# Designing a nanobody against an Rrf2 family regulator

The target is an Rrf2 family transcriptional regulator from Ignavibacteriota: MIFNKSTEYSFKVLSYMCEAKGHKYLSAGDIALAINIPKEFLSKILQKLTHKGFVNSKRGKGGGFKILKTKNEIAIKELIKLFDNENFYSKCLIGLNDDCPECKCSVHNNWENLKTTLLKSNLEDIKENYFFTFK

The starting binder is a nanobody, numbered sequentially along its chain: QVQLVETGGGLVQAGGSLRLSCATSGFTFSRYNMGWYRQAPGKERELVASISIDGNAGYADSVKGRFTISRDNAKNTISLEMNSLKPDDTAVYYCNILYIGGRYLDNWGQGTQVTVSS

Modelled complex:
């Protein structure tokens, strides 16, 4: 895929937490259930997000993880840097080459345009293109 | 026109079992994660079980080991097998799409009442 699993799941985790009513503390178990990802994997993502100031953690009864940012404060490039690192910029969309900017394959320009768009976006800019209306 | 029709509820004694079913239409069922929710009087609706498009199930701690969620993509249905029922499981049960970020459709079925007597 375009992103590794950690990056993809960070989008899901942060989107869920930003939309949670009241921006309350959520347990890792509740988050994992809601977005249907393995709790062990989620715990690693939440640890990194806590260290970087996206969420706060609290121990004990009523504890868990609480979002510290709004969607418009969460840059897509920051999450890519945090979880996908420098390899995203050189990644081949199809996976045929390790150094896509050098290969100039037939989809190169479209891939570069997508990367540019993502790097300028925040989580609020990501529009859903679905039939359904969500709250 | 998403439609969600929950069935299978009823009155059971504590320790009993029920099997809920949800018939869905109006969307491409196989492309969405699904969940079972419940709402007891005076409480917020809560997610109790989820199932991915690949069939991976998740459960709230309060029902783990007692409830089993399943899906049938050929019939566009999900089911909830409920065993060892407790009075605290008394609620109206709903199914819905489990969307990325915890969102759900603002279009709920009527639900199915489950009442567990002591």
């Amino acid at each position: 895929m375009i992103f590794n699993k950690s990056t993809e799941y960070s989008f899901k985790v942060l989107s869920y937490m930003c939309e949670a009513k009241g921006h309350k503390y959520l347990s890792a178990g509740d988050i994992a259930l809601a977005i249907n990802i393995p709790k062990e994997f989620l715990s690693k993502i939440l640890q990194k997000l806590t260290h970087k100031g996206f969420v706060n953690s609290k121990r004990g009864k009523g504890g868990g993880f609480k979002i510290l940012k709004t969607k418009n404060e969460i840059a897509i490039k920051e999450l890519i840097k945090l979880f996908d690192n420098e390899n995203f910029y050189s990644k081949c969309l199809i996976g045929l080459n390790d150094d896509c900017p050098e290969c100039k394959c037939s989809v190169h320009n479209n891939w570069e345009n997508l990367k540019t768009t993502l790097l300028k976006s925040n989580l609020e800019d990501i529009k859903e293109n679905y039939f359904f209306t969500f709250k | 026109q998403v439609q969600l029709v929950e069935t299978g509820g009823g009155l059971v004694q504590a320790g009993g079992s029920l099997r809920l079913s949800c018939a869905t239409s109006g969307f491409t069922f196989s492309r969405y994660n699904m969940g079972w929710y419940r709402q007891a009087p005076g409480k917020e609706r809560e997610l109790v079980a989820s199932i991915s498009i690949d069939g991976n199930a998740g459960y709230a701690d309060s029902v783990k080991g007692r409830f089993t969620i399943s899906r049938d993509n050929a019939k566009n249905t999900i089911s909830l097998e409920m065993n060892s029922l407790k009075p605290d499981d008394t609620a109206v049960y709903y199914c819905n799409i489990l969307y990325i970020g915890g969102r759900y459709l603002d279009n709920w079925g009527q639900g199915t009442q489950v009442t567990v007597s002591s």

At the outset, the binder's CDR2 and framework residue L47 meet the target around L33, A34 and N36. CDR1 and much of CDR3 lie against the target's C-terminal stretch, around F132 and F134. Every structure and binding effect described here is predicted by computation, not measured. Each mutant is made from the best design so far, the parent, and compared with it.

1. What does Y104F/L105P do in CDR3? Predicted affinity increases, and this mutant becomes the parent. Binder Y104 only grazes target F134 and K135, but the pose shifts and F104 rests against target Y16, E19 and A20. Position 105 loses its hold on target F132 and F134, and binder V2, F27 and Y32 also leave F132. Seating a ring on the helix may outweigh these losses, though neither substitution is tested alone.

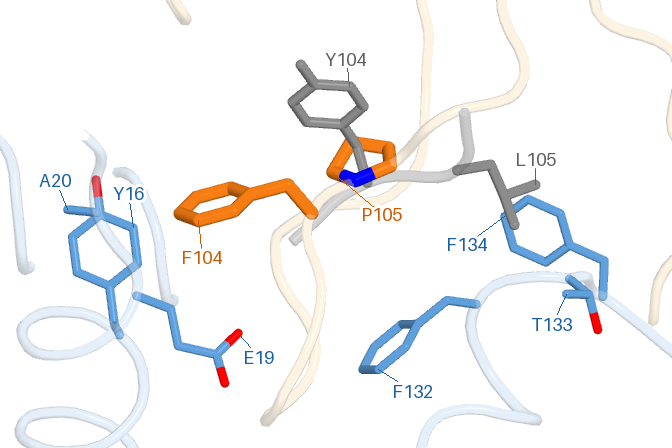
Y104F/L105P with target Y16, E19, A20, F132 and F134, showing old side chains in gray, new ones in orange and target residues in blue. In every panel, a dashed line is a polar contact in that particular model; the text counts only contacts that most of the models share.

2. How does I53S/Y99F fare? It raises predicted affinity, and both substitutions are kept. In the parent, binder Y99 hydrogen-bonds to the backbone of target S15 and Y16. F99 gives up those bonds but stays against both residues and adds target E19, suggesting that the ring matters more than its hydroxyl. Position 53, in CDR2, has no lasting contact before or after.

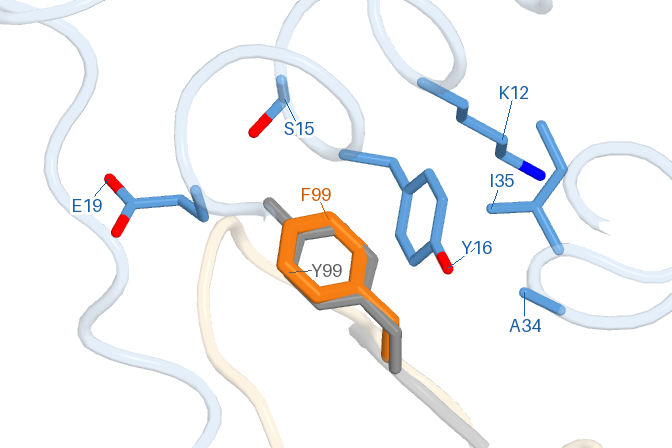
Y99F with target S15, Y16, E19 and I35.

3. What follows from G58L/I100E? Predicted affinity increases, giving a new parent. In CDR2, glycine hardly reaches target L33 and N36, whereas leucine lies against both and against A32. Position 100, in CDR3, loses contact with target Y130, while binder L98 and F99 gain target I35. Fuller nonpolar packing is a plausible cause, although the credit cannot be divided.

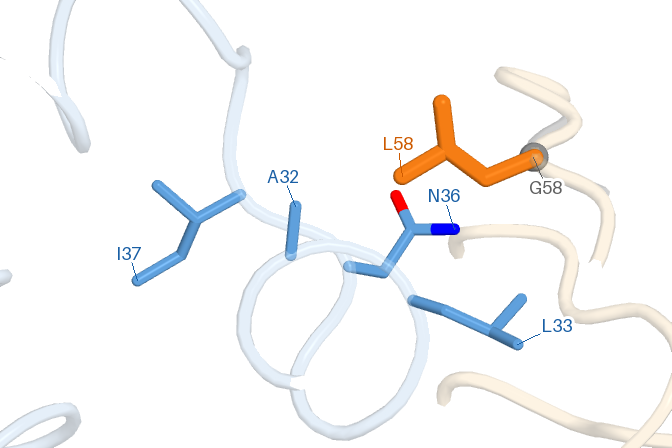
G58L with target A32, L33, N36 and I37.

4. What about S50L/E100Q? Predicted affinity decreases sharply, and the binder cannot be placed reliably. In the parent's CDR2, S50 touches target L33 and hydrogen-bonds to its backbone and to target N36. Leucine is bulkier and has no hydroxyl, which probably matters more than replacing binder E100, a residue without a steady partner.

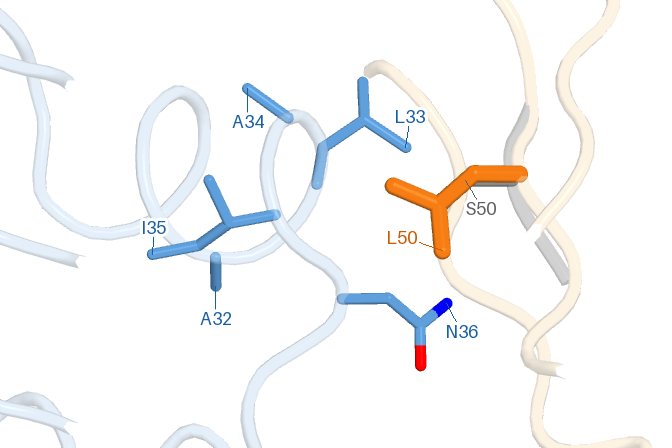
S50L laid onto the parent's pose, with target L33, A34 and N36.

5. Where does S50G/G102N lead? To a large decrease in predicted affinity, with no dependable pose. Glycine also lacks the hydroxyl of binder S50, so lost hydrogen bonds could explain both this mutant and the previous one. Binder G102 skims target S15, E19 and K71 in the parent, and asparagine might crowd that part of CDR3.

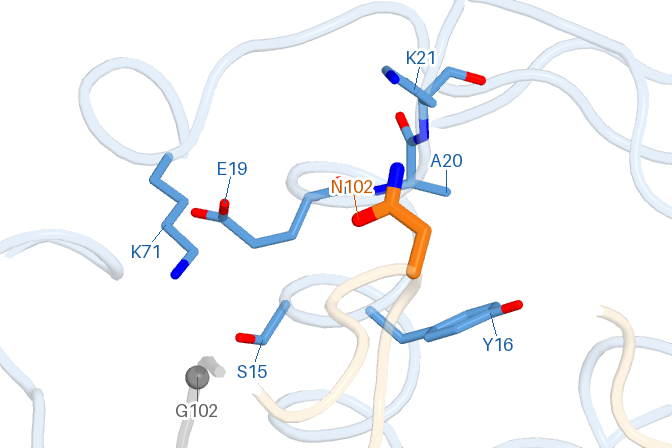
G102N laid onto the parent's pose, with target S15, E19 and K71.

6. What happens with F99I/N107W, both in CDR3? Predicted affinity falls steeply. Binder F99 lies against target S15, Y16, E19 and I35, and I99 holds none of them. Where N107 brushes target F134, W107 engages F131 and F132, but the pose shifts and binder L58, L98 and F104 lose target A32, I35 and Y16, respectively. A branched aliphatic side chain seems a poor replacement for the flat ring.

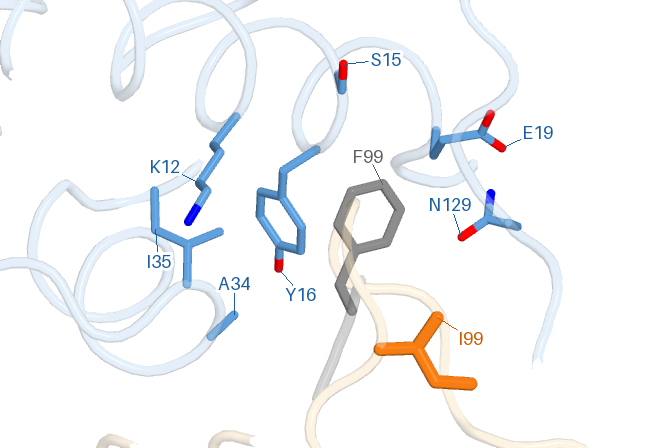
F99I with target S15, Y16, E19 and I35.

7. How does A57P/E100V compare? Predicted affinity is essentially unchanged, so the parent stays. In CDR2, P57 just reaches target N36, which alanine does not, and position 100 remains unengaged. Binder F27 gains target F134 while binder L58 loses target A32. The negative charge at 100 appears dispensable.

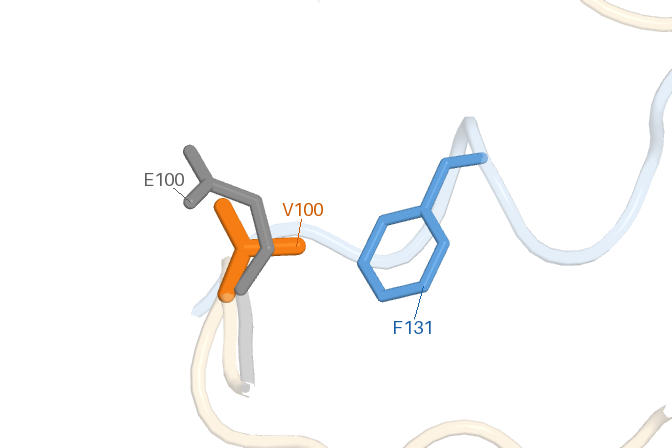
E100V with target F131.

8. What comes of S50L/L98V? Predicted affinity decreases greatly, and no trustworthy pose emerges. Leucine again removes the hydrogen-bonding group at 50, while valine shortens a CDR3 side chain that rests on target I35 and N36. Since S50L also fares badly with another partner, this says little about valine itself.

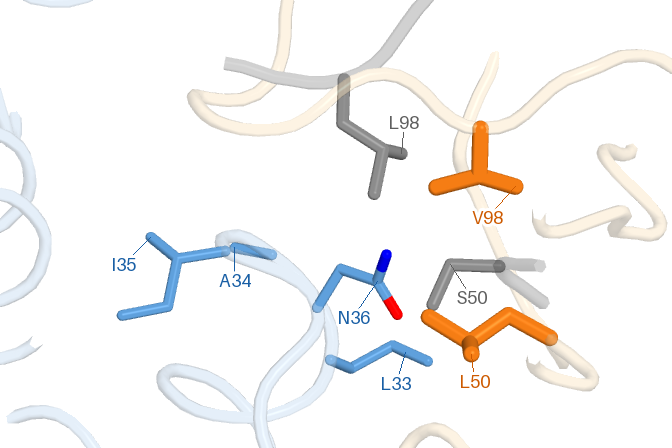
S50L/L98V with target L33, A34, I35 and N36.

9. What is the effect of F27S/S52K? Predicted affinity decreases. Position 27, in CDR1, has no stable contact either way. In CDR2, K52 leans on target N36, which serine only grazes, and binder S50 and N56 gain hydrogen bonds to that residue. However, binder L98 loses target I35. New polar contacts may not repay lost nonpolar packing, though the contacts leave the cause uncertain.

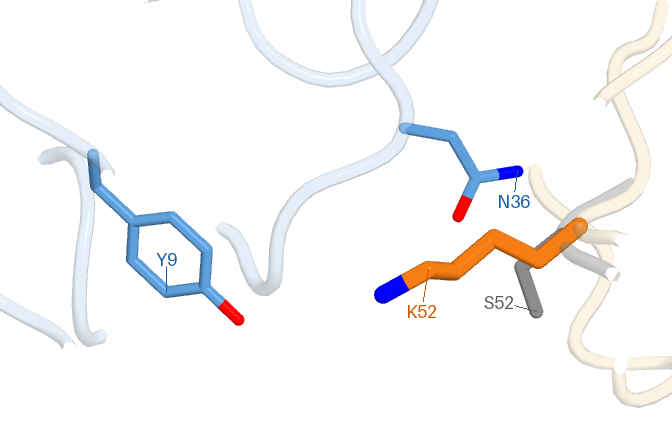
S52K with target Y9 and N36.

10. How does the binder respond to F99D/E100I? Its predicted affinity drops far below the parent's. D99 retains only a faint contact with target Y16, while the previously unengaged position 100 now meets target K12, Y16 and I35. The pose shifts, adding contacts with target K71 and E128 but costing binder L58, L98 and F104 some of their packing. A short, charged side chain probably suits the ring's largely nonpolar seat poorly.

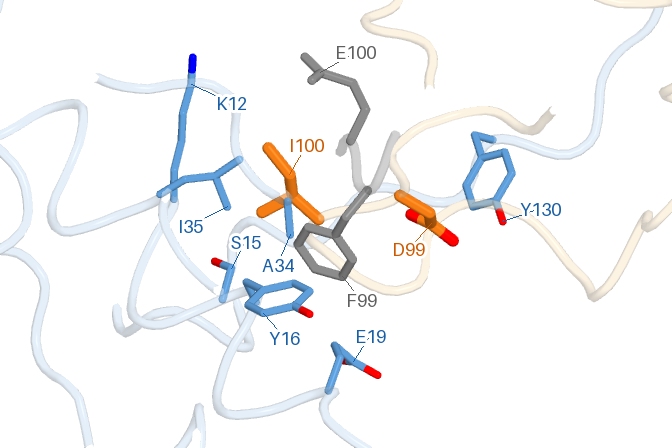
F99D/E100I with target K12, S15, Y16, E19 and I35.

11. What should we expect from F27I/S50I? A large decrease in predicted affinity follows. I50 still touches target L33 and N36, but without serine's hydrogen bonds, and I27 merely brushes target F131 and F132. In the shifted pose, binder E44 forms a salt bridge with target K24, yet binder N56 loses its bond to target N36 and binder L58 leaves target A32 and L33. S50 may therefore help hold CDR2 in register.

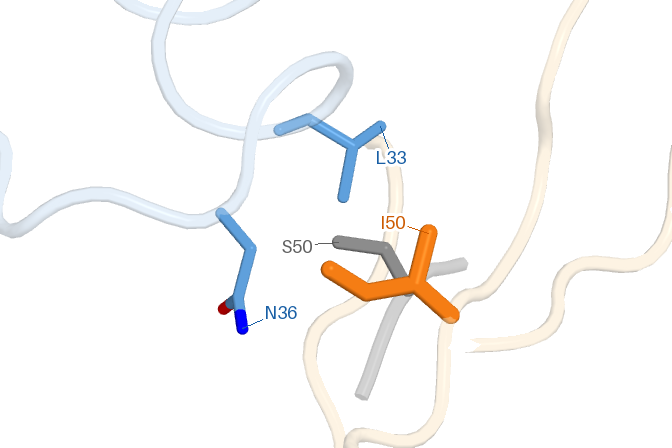
S50I with target L33 and N36.

12. And F27Y/F104K? Predicted affinity decreases markedly. Position 27 still has no steady partner. Binder F104 covers target Y16, E19 and A20, whereas K104 scarcely reaches E19, and binder F99 loses target I35. Lysine might seem a natural match for glutamate, but no salt bridge appears, and this patch apparently prefers a ring.

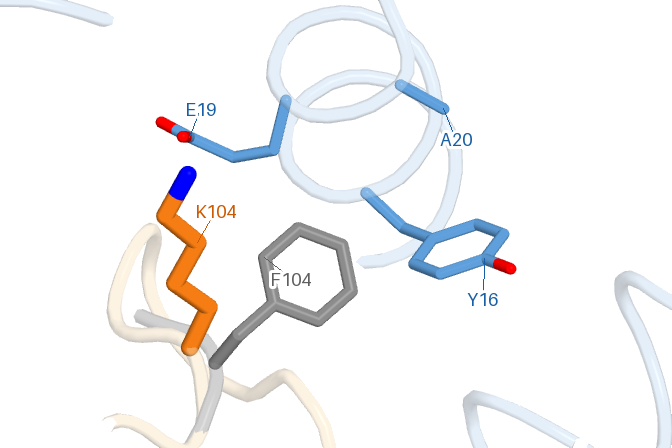
F104K with target Y16, E19 and A20.

13. What does Y32N/N107H bring? Predicted affinity holds about level, and the parent is retained. Neither residue at CDR1 position 32 engages the target, and H107 gives up only a marginal contact with target F134. Binder L98 loses target I35 here too, so that loss alone need not be costly.

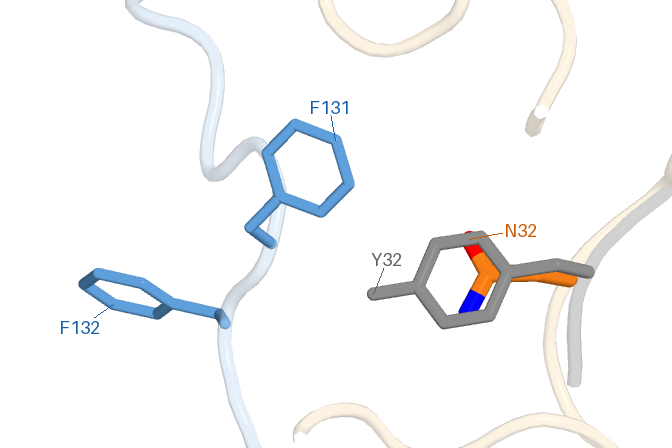
Y32N with target F131 and F132.

14. How does S52T/F99D turn out? Predicted affinity decreases heavily, leaving the binder's placement unresolved. In the parent, S52 makes only glancing contact with target N36, whereas F99 bridges target Y16 and I35. Aspartate is the likelier cause, given the earlier F99D mutant, although threonine may contribute.

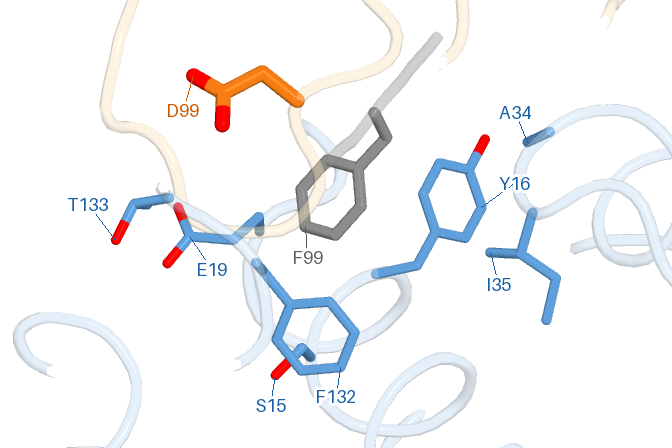
F99D with target S15, Y16, E19 and I35.

15. What results from L58F/R103Q? It lowers predicted affinity. F58 keeps leucine's contacts with target A32, L33 and N36 and extends to I37 and P38, but binder F99 loses target I35. In CDR3, R103 skims target E128 and N129, and Q103 only E128. The larger ring may disturb packing nearby, though the loss of arginine could also matter.

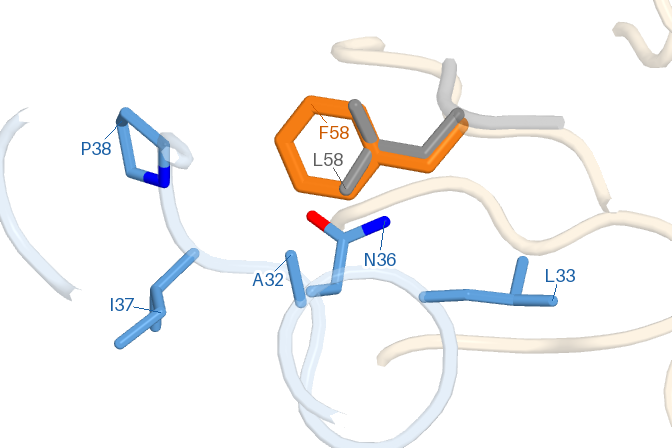
L58F with target A32, L33, N36, I37 and P38.

The best design overall is mutant 3, carrying I53S/G58L/Y99F/I100E/Y104F/L105P: QVQLVETGGGLVQAGGSLRLSCATSGFTFSRYNMGWYRQAPGKERELVASISSDGNALYADSVKGRFTISRDNAKNTISLEMNSLKPDDTAVYYCNILFEGGRFPDNWGQGTQVTVSS

Its predicted affinity is far above that of the starting nanobody, and its interface is modelled with moderate confidence.

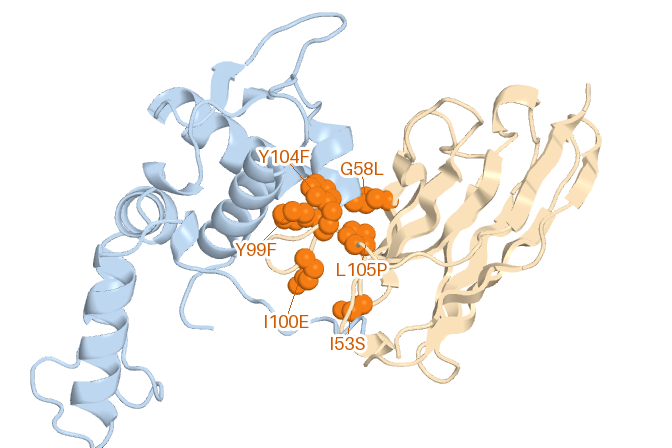
The whole final complex, with the target pale blue, the binder pale orange and side chains that differ from the start as orange spheres.

What, then, does this target want from a binder? The predictions favor phenylalanines at binder positions 99 and 104, set against the helix bearing target Y16 and E19, with F99 also reaching target I35. Along the target stretch from A32 to N36, they favor a small hydrogen-bonding serine at binder position 50 and a leucine at 58, supported by binder L47, L98 and the backbone of N56. Binder positions 32, 57 and 100 appear more tolerant.

Because the substitutions come in pairs, each preference is an inference. Still, the predictions argue against glycine or bulky aliphatic residues at 50, isoleucine or aspartate at 99, and lysine at 104. Less strongly, they disfavor lysine at 52 and phenylalanine at 58, where added contacts come with a loss of existing packing.